Side-chain changes in a nanobody against a Cellulosilyticum DUF1540 protein

The target is a DUF1540 domain-containing protein from Cellulosilyticum: MPKISCSVVSCSYNQGNICSASILNIVGAKANITEETSCSTYINKEKVSNAVDDKVKTGETEAVLCEVETCIYHVRSHCSLADGIEVSNLGEAETYRDTDCLSFERRSE

The starting nanobody, numbered sequentially along its chain, is: QLQLVESGGGLVQAGGSMRLSCAASRNSDLALMGWHRQAPGKQRELVAKIGLLRTHLADSVKGRFTISRDNTKNTVYLQMNSLKVEDTAVYYCAANDSDEGKTYWGQGTQVTVSS

In silico complex, binder last:
């Protein structure tokens, strides 16, 4: 699996702008814009003391699950973007709702 | 400690253009940079962000604003065209530093669009 870029600096899975979670889930089934998507895998590192995945040391994500039916890359509850996705939040994220999938592209027409 | 220095704001007439710049004091590894703005009496809102692979512009500015980045200068630019009075706000540069786990903010630069 390609590595997942992540700029959400408050997430316990963010290590050097790479996601260390083994499975990512992107939510926002009817999103029309990027801001309506979210990474539900997000865990605020200041609100949990030991939120680490046993696979953290490899930095490889095994799957990107995606509920965003409006995205052109959504295929059968997974992301089809071969190069991986970019998860972002510019500012202070406290909950998963503050994050988004920067790779989101809405289906046209 | 990362410092962000904004420049380029000021007064412009509606329909005009303006370019904001924001230089980061440290070389390089900022995965996400961008701009928020805050108009009087309103909450701060995202304007644009530029990541490692992708960019994003808020719907209210899409088609009028462009964001770009010069990684050799650690500088992000916001090109603002077809300005409207509603674009009047203080514009804040922001950058995420994953090494320190923090978001850094610039001091803000005033953009005023007169009718």
């Amino acid at each position: 699996m390609p590595k997942i870029s992540c700029s959400v600096v408050s997430c316990s899975y963010n290590q050097g702008n790479i996601c260390s979670a083994s499975i990512l889930n992107i939510v926002g089934a009817k999103a029309n814009i990027t801001e309506e998507t979210s990474c539900s895998t997000y865990i605020n590192k200041e609100k949990v003391s030991n939120a680490v995945d046993d696979k953290v040391k490899t930095g490889e994500t095994e799957a990107v699950l995606c509920e965003v039916e409006t995205c052109i890359y959504h295929v059968r509850s997974h992301c089809s973007l071969a190069d991986g996705i970019e998860v972002s939040n510019l500012g202070e994220a406290e909950t998963y709702r503050d994050t988004d999938c920067l790779s989101f592209e809405r289906r046209s027409e | 400690q990362l410092q962000l220095v904004e420049s380029g704001g000021g007064l412009v007439q509606a329909g005009g253009s303006m370019r904001l710049s924001c230089a980061a004091s440290r070389n390089s590894d900022l995965a996400l940079m961008g701009w928020h703005r805050q108009a009087p009496g309103k909450q701060r809102e995202l304007v644009a962000k530029i990541g490692l692979l992708r960019t994003h512009l808020a719907d209210s500015v899409k088609g009028r604003f462009t964001i770009s980045r010069d990684n050799t200068k650690n500088t992000v630019y916001l090109q603002m065209n077809s300005l409207k009075v509603e674009d009047t706000a203080v514009y804040y540069c922001a950058a995420n530093d994953s090494d320190e786990g923090k978001t850094y903010w610039g001091q803000g630069t005033q953009v005023t669009v007169s009718s």

All structures and changes in binding described here are computed predictions, and none has been checked by measurement.

The first design combines L32I, G51R and H56T, and predicted affinity decreases sharply. In the starting nanobody, L32 rests against target S7 and S88 to L90, while H56 hydrogen-bonds to target T34 and E35. G51 grazes target E86 and L102, where arginine may not fit. The variant cannot be placed reliably, so its contacts are unknown.

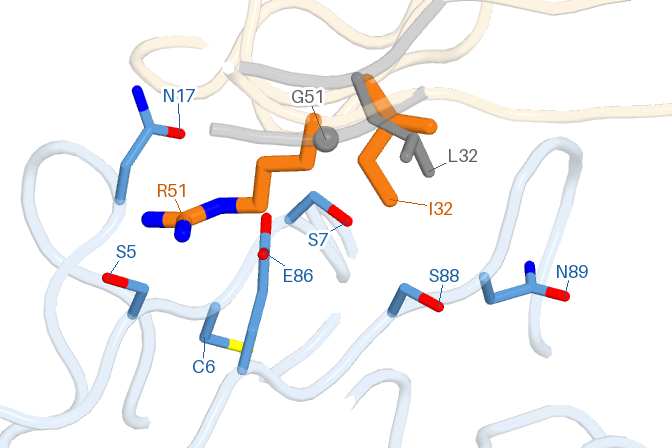
L32I and G51R are laid onto the earlier pose near target S7, E86 and S88, with old side chains gray, new ones orange and target residues blue. Here and below, any dashes link polar atoms that lie close in one sampled model; some don't hold up in repeat predictions, and the text doesn't count them.

With A31S, L52K and D97T, the modelled interaction gets weaker. Binder A31 originally touches target S7 and N17, L52 makes a backbone hydrogen bond to target E86, and D97 hardly reaches target V9. No dependable pose emerges, though greater polarity at binder positions 31 and 52 may be unfavorable.

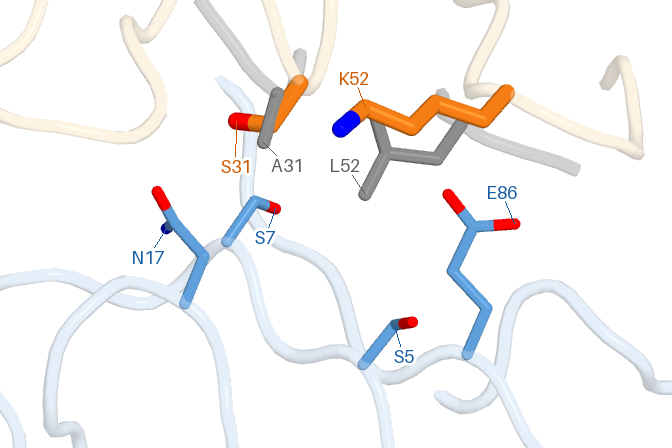
A31S and L52K are shown with target S5, S7, N17 and E86.

The combination of L32H, K49S and A94K is far inferior by the score. All the original residues contact target L90, and binder K49 also forms a salt bridge with target D100. The new geometry is uncertain, but serine cannot supply that charge, and lysine at 94 probably suits the nearby leucine poorly.

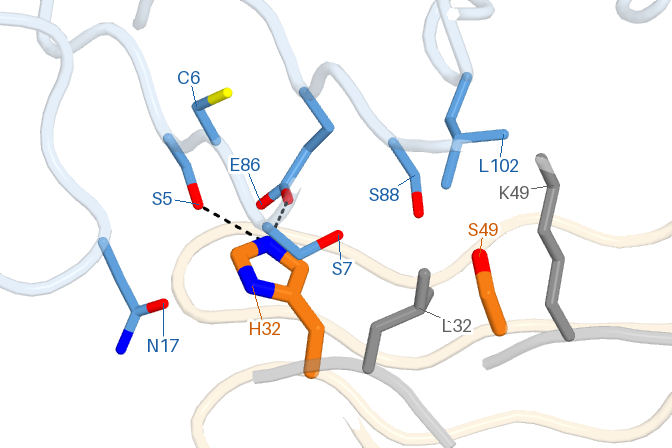
L32H and K49S are shown with target S7, S88 and L102.

Together, K49E, L52V and R54Y are predicted to destabilize the complex greatly, leaving no credible pose. In the current lead, still the starting nanobody, K49 and R54 pair with target D100 and E105, respectively. Removing both positive charges and putting an acid near target D100 plausibly turns attraction into repulsion.

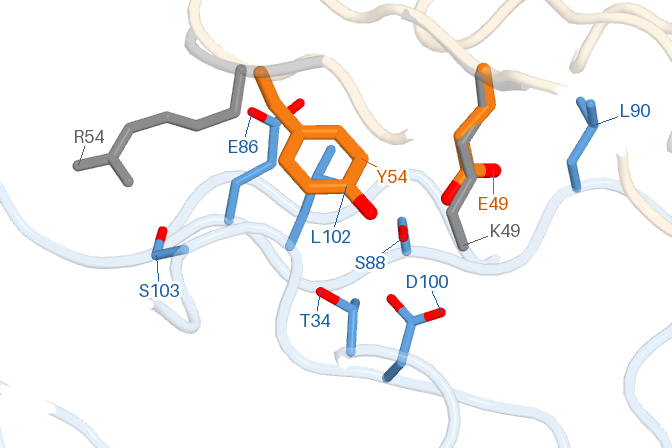
R54Y and K49E are overlaid on the earlier pose beside target E86, D100 and L102.

A design with L32W and H56Y makes the modelled interaction much weaker. Larger rings replace the leucine beside target S88 to L90 and the histidine bonded to the helical target residues T34 and E35. Crowding is a reasonable inference, although there is no trustworthy structure to show it.

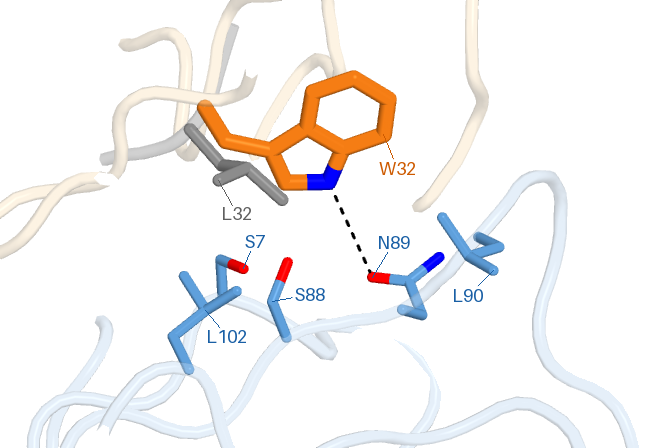
L32W is shown among target S7, S88, N89 and L90.

With A94Q and A95Y, predicted affinity increases. Binder position 94 trades alanine's contact with target L90 for a glutamine that lies against target G91 and hydrogen-bonds to its backbone. Y95 finds no lasting partner, so glutamine is the likelier contributor, though neither is tested alone. Elsewhere, binder K49 gains a bond to the target N89 backbone and binder L52 meets target S5 and C6, while binder L32 loses packing. This design becomes the current lead.

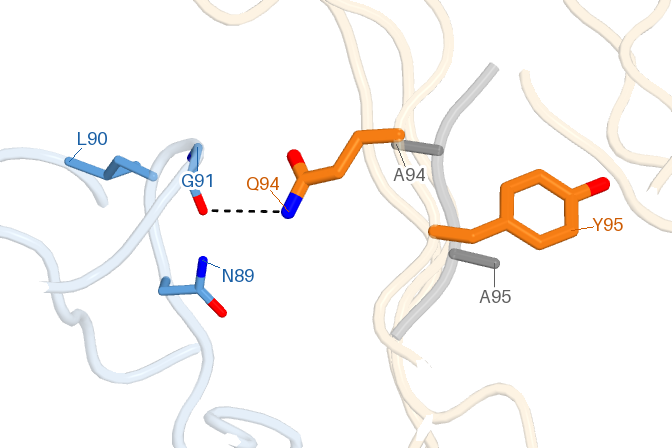
A94Q and A95Y are shown beside target N89, L90 and G91.

Adding R54L and D97L gives a design far inferior by the score, with no reliable pose. Binder R54 lies along target L102, hydrogen-bonds to target S103 and pairs with target E105. Leucine could mimic only the nonpolar part of this, a likelier cost than changing binder D97, which merely brushes target V9.

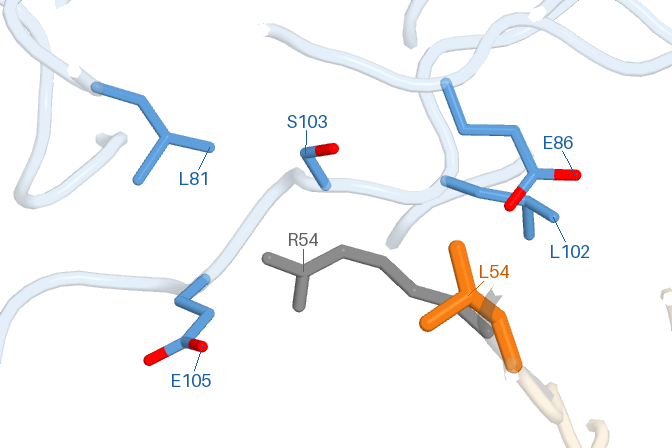
R54L is overlaid on the earlier pose near target L102, S103 and E105.

Predicted affinity decreases steeply with H56N, N96L and S98V. In the current lead, H56 hydrogen-bonds to target E35, N96 to target S7 and N89, and S98 to target N17. Leucine and valine side chains cannot make such bonds, and asparagine may not match histidine's reach. The variant's own contacts remain unresolved.

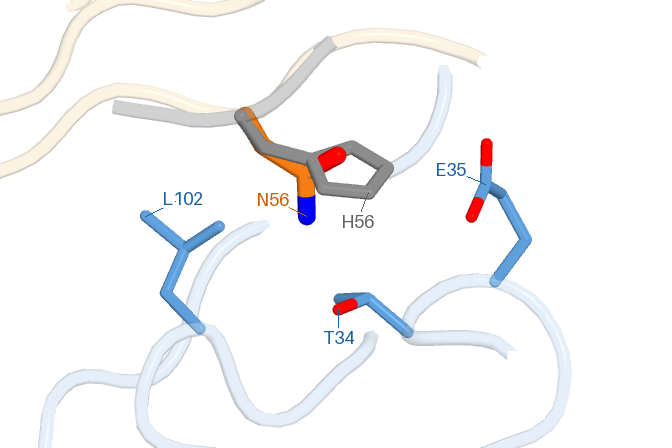
H56N is overlaid on the earlier pose by target T34, E35 and L102.

The mutations G51N, R54E and S98L are predicted to destabilize the complex severely. No convincing pose results, but the old one would put binder E54 near the acidic target E86 and E105. The design also gives up the hydroxyl that bonds to target N17 and adds bulk at binder position 51.

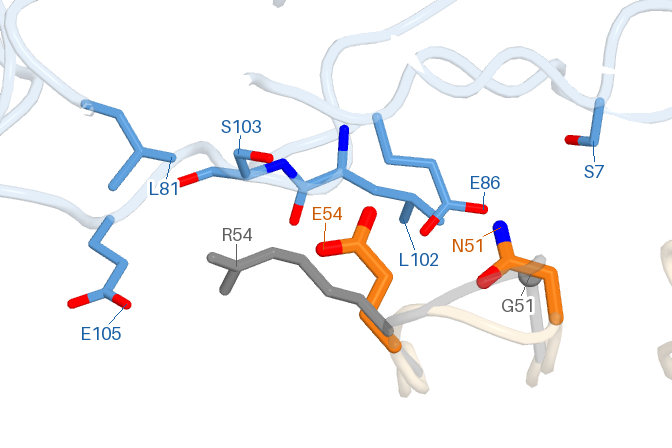
R54E and G51N are overlaid on the earlier pose near target E86, L102 and E105.

When L52I, Q94A and G101R are introduced, the modelled interaction gets weaker. Binder I52 keeps the backbone bond to target E86 but loses leucine's packing against target S5, C6, S7 and N17, perhaps because it branches closer to the backbone. Binder position 94 switches from target G91 back to L90. Binder R101 bonds to the backbones of target C11 and N14, but brings its positive charge close to target K45.

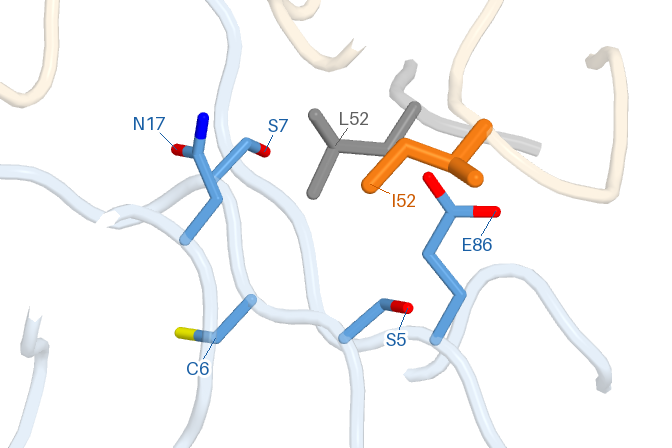
L52I is shown with target S5, C6, S7, N17 and E86.

For Q94A, N96D and G101R, predicted affinity decreases greatly, and the binder has no well-defined placement. The preceding design shares two of these mutations and suffers less, which casts suspicion on N96D. Aspartate lacks the amide donor that asparagine can offer to backbone oxygens such as that of target S7.

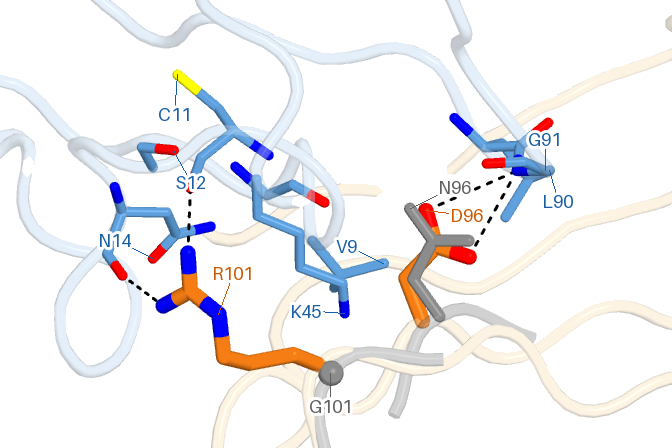
N96D and G101R are shown with target S7, V9, N14 and K45.

The design carrying L52N, L53H and R54K is markedly inferior by the score. Each position keeps its backbone bond to target E86, so those bonds alone appear insufficient. Binder N52 loses the packing around target S5 to S7, while K54 still touches target L102 but drops arginine's bonds to target S103 and E105.

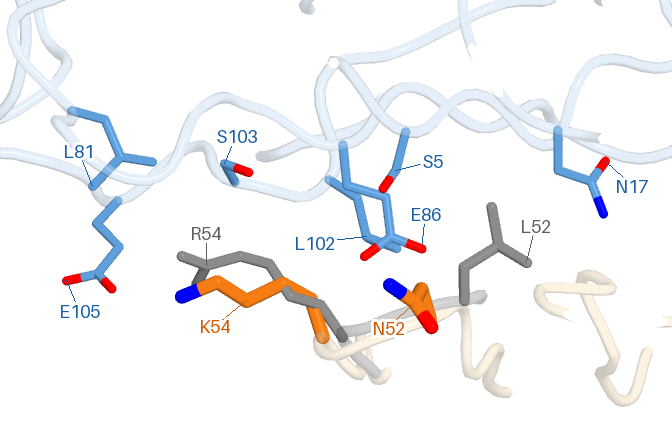
R54K and L52N are shown with target S5, E86, L102 and S103.

With L52I, Q94A and G101K, the modelled interaction gets much weaker. Binder I52 again loses packing, and A94 returns to target L90. Only position 101 differs from the earlier design with L52I, so lysine appears less suitable than arginine here. It lies against target K45 and bonds to the target N14 backbone, but misses target C11.

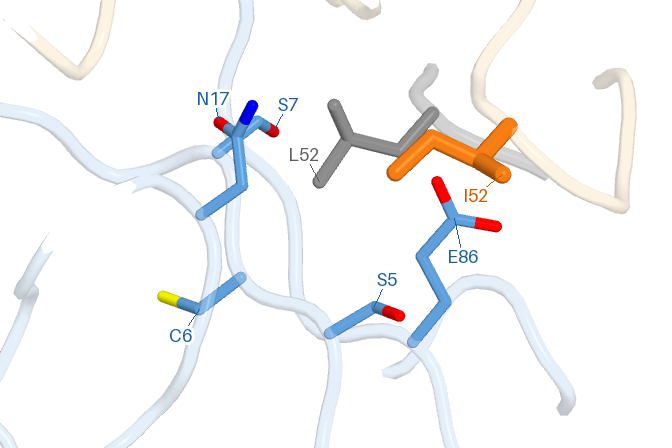
L52I is shown near target S5 to S7, N17 and E86.

The set G51A, Y95A and T103S is predicted to stabilize the complex. Binder A51 only grazes target S7, E86 and L102, position 95 still has no steady partner, and S103 eases off target E92. Binder L53 gains packing against target E86 and binder L32 against target S7, while the salt bridge from binder R54 to target E105 disappears. These shifts do not clearly explain the gain. All three mutations pass into the current lead.

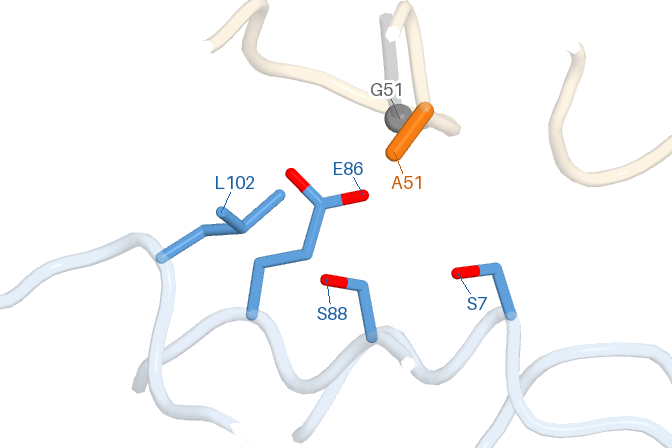
G51A is shown with target S7, E86, S88 and L102.

Predicted affinity increases with A31P, L32A and Q94A. The proline ring extends the binder's contact from target S7 to V9 and N17, while A32 makes little contact. Glutamine's bond to target G91 is lost, but binder A94, H36, L46 and K49 now close around target L90. Smaller residues at both 32 and 94 may let that leucine settle in, which could explain why Q94A fares differently here. This design becomes the current lead.

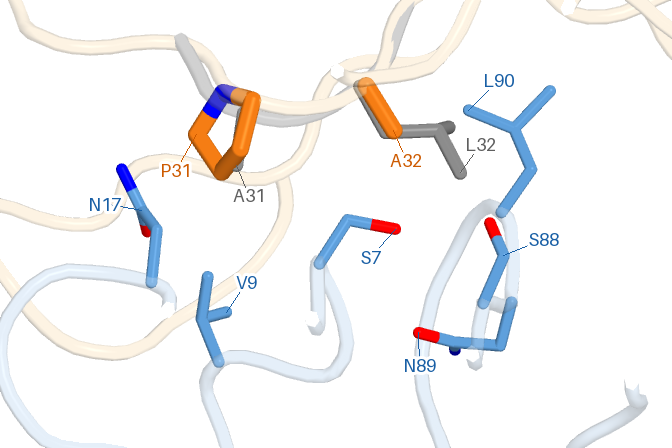
A31P and L32A are shown with target S7, V9, N17 and L90.

Introducing A94N and N96V is predicted to destabilize the complex strongly. Binder N94 still touches target L90 and adds a bond to the target G91 backbone. Binder V96, however, retains only the contact with target V9, losing asparagine's hydrogen bonds to target S7, N89 and G91. That loss probably outweighs the new bond, and packing by binder P31, L46 and W105 also diminishes.

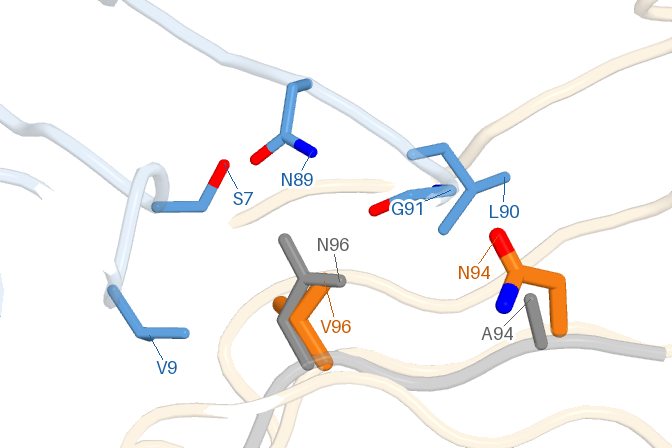
N96V and A94N are shown with target S7, V9, N89, L90 and G91.

The best design overall carries A31P, L32A, G51A and T103S relative to the start, to which it is far superior by the score, and its interface is predicted with confidence: QLQLVESGGGLVQAGGSMRLSCAASRNSDLPAMGWHRQAPGKQRELVAKIALLRTHLADSVKGRFTISRDNTKNTVYLQMNSLKVEDTAVYYCAANDSDEGKSYWGQGTQVTVSS

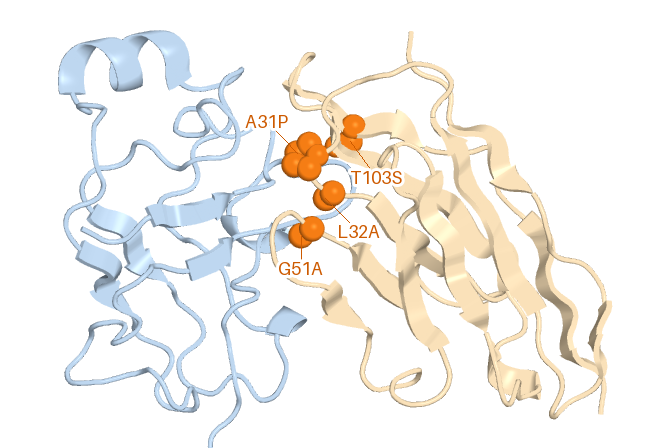
The whole final complex shows the target in pale blue and the binder in pale orange, with side chains that differ from the start as orange spheres.

The predictions favor a binder that surrounds target L90 with H36, L46, K49 and A94, with a small residue at 32. Glutamine at 94 offers an alternative contact with target G91 when binder L32 is present. Nonpolar packing comes from binder P31 against target S7, V9 and N17, and from binder L52 against target S5 and C6, while the backbone of binder positions 52 to 54 holds target E86.

The favored polar side chains are lysine at 49 for target D100, arginine at 54 for target L102 and S103, histidine at 56 for target E35, asparagine at 96 to bridge the target loops at S7 and N89, and serine at 98 for target N17. The predictions argue against bulky replacements at binder positions 32 and 51, acids at 49 and 54, substitutes for leucine at 52, and loss of the amide at 96. Because the mutations come in groups, these preferences are inferred from combinations.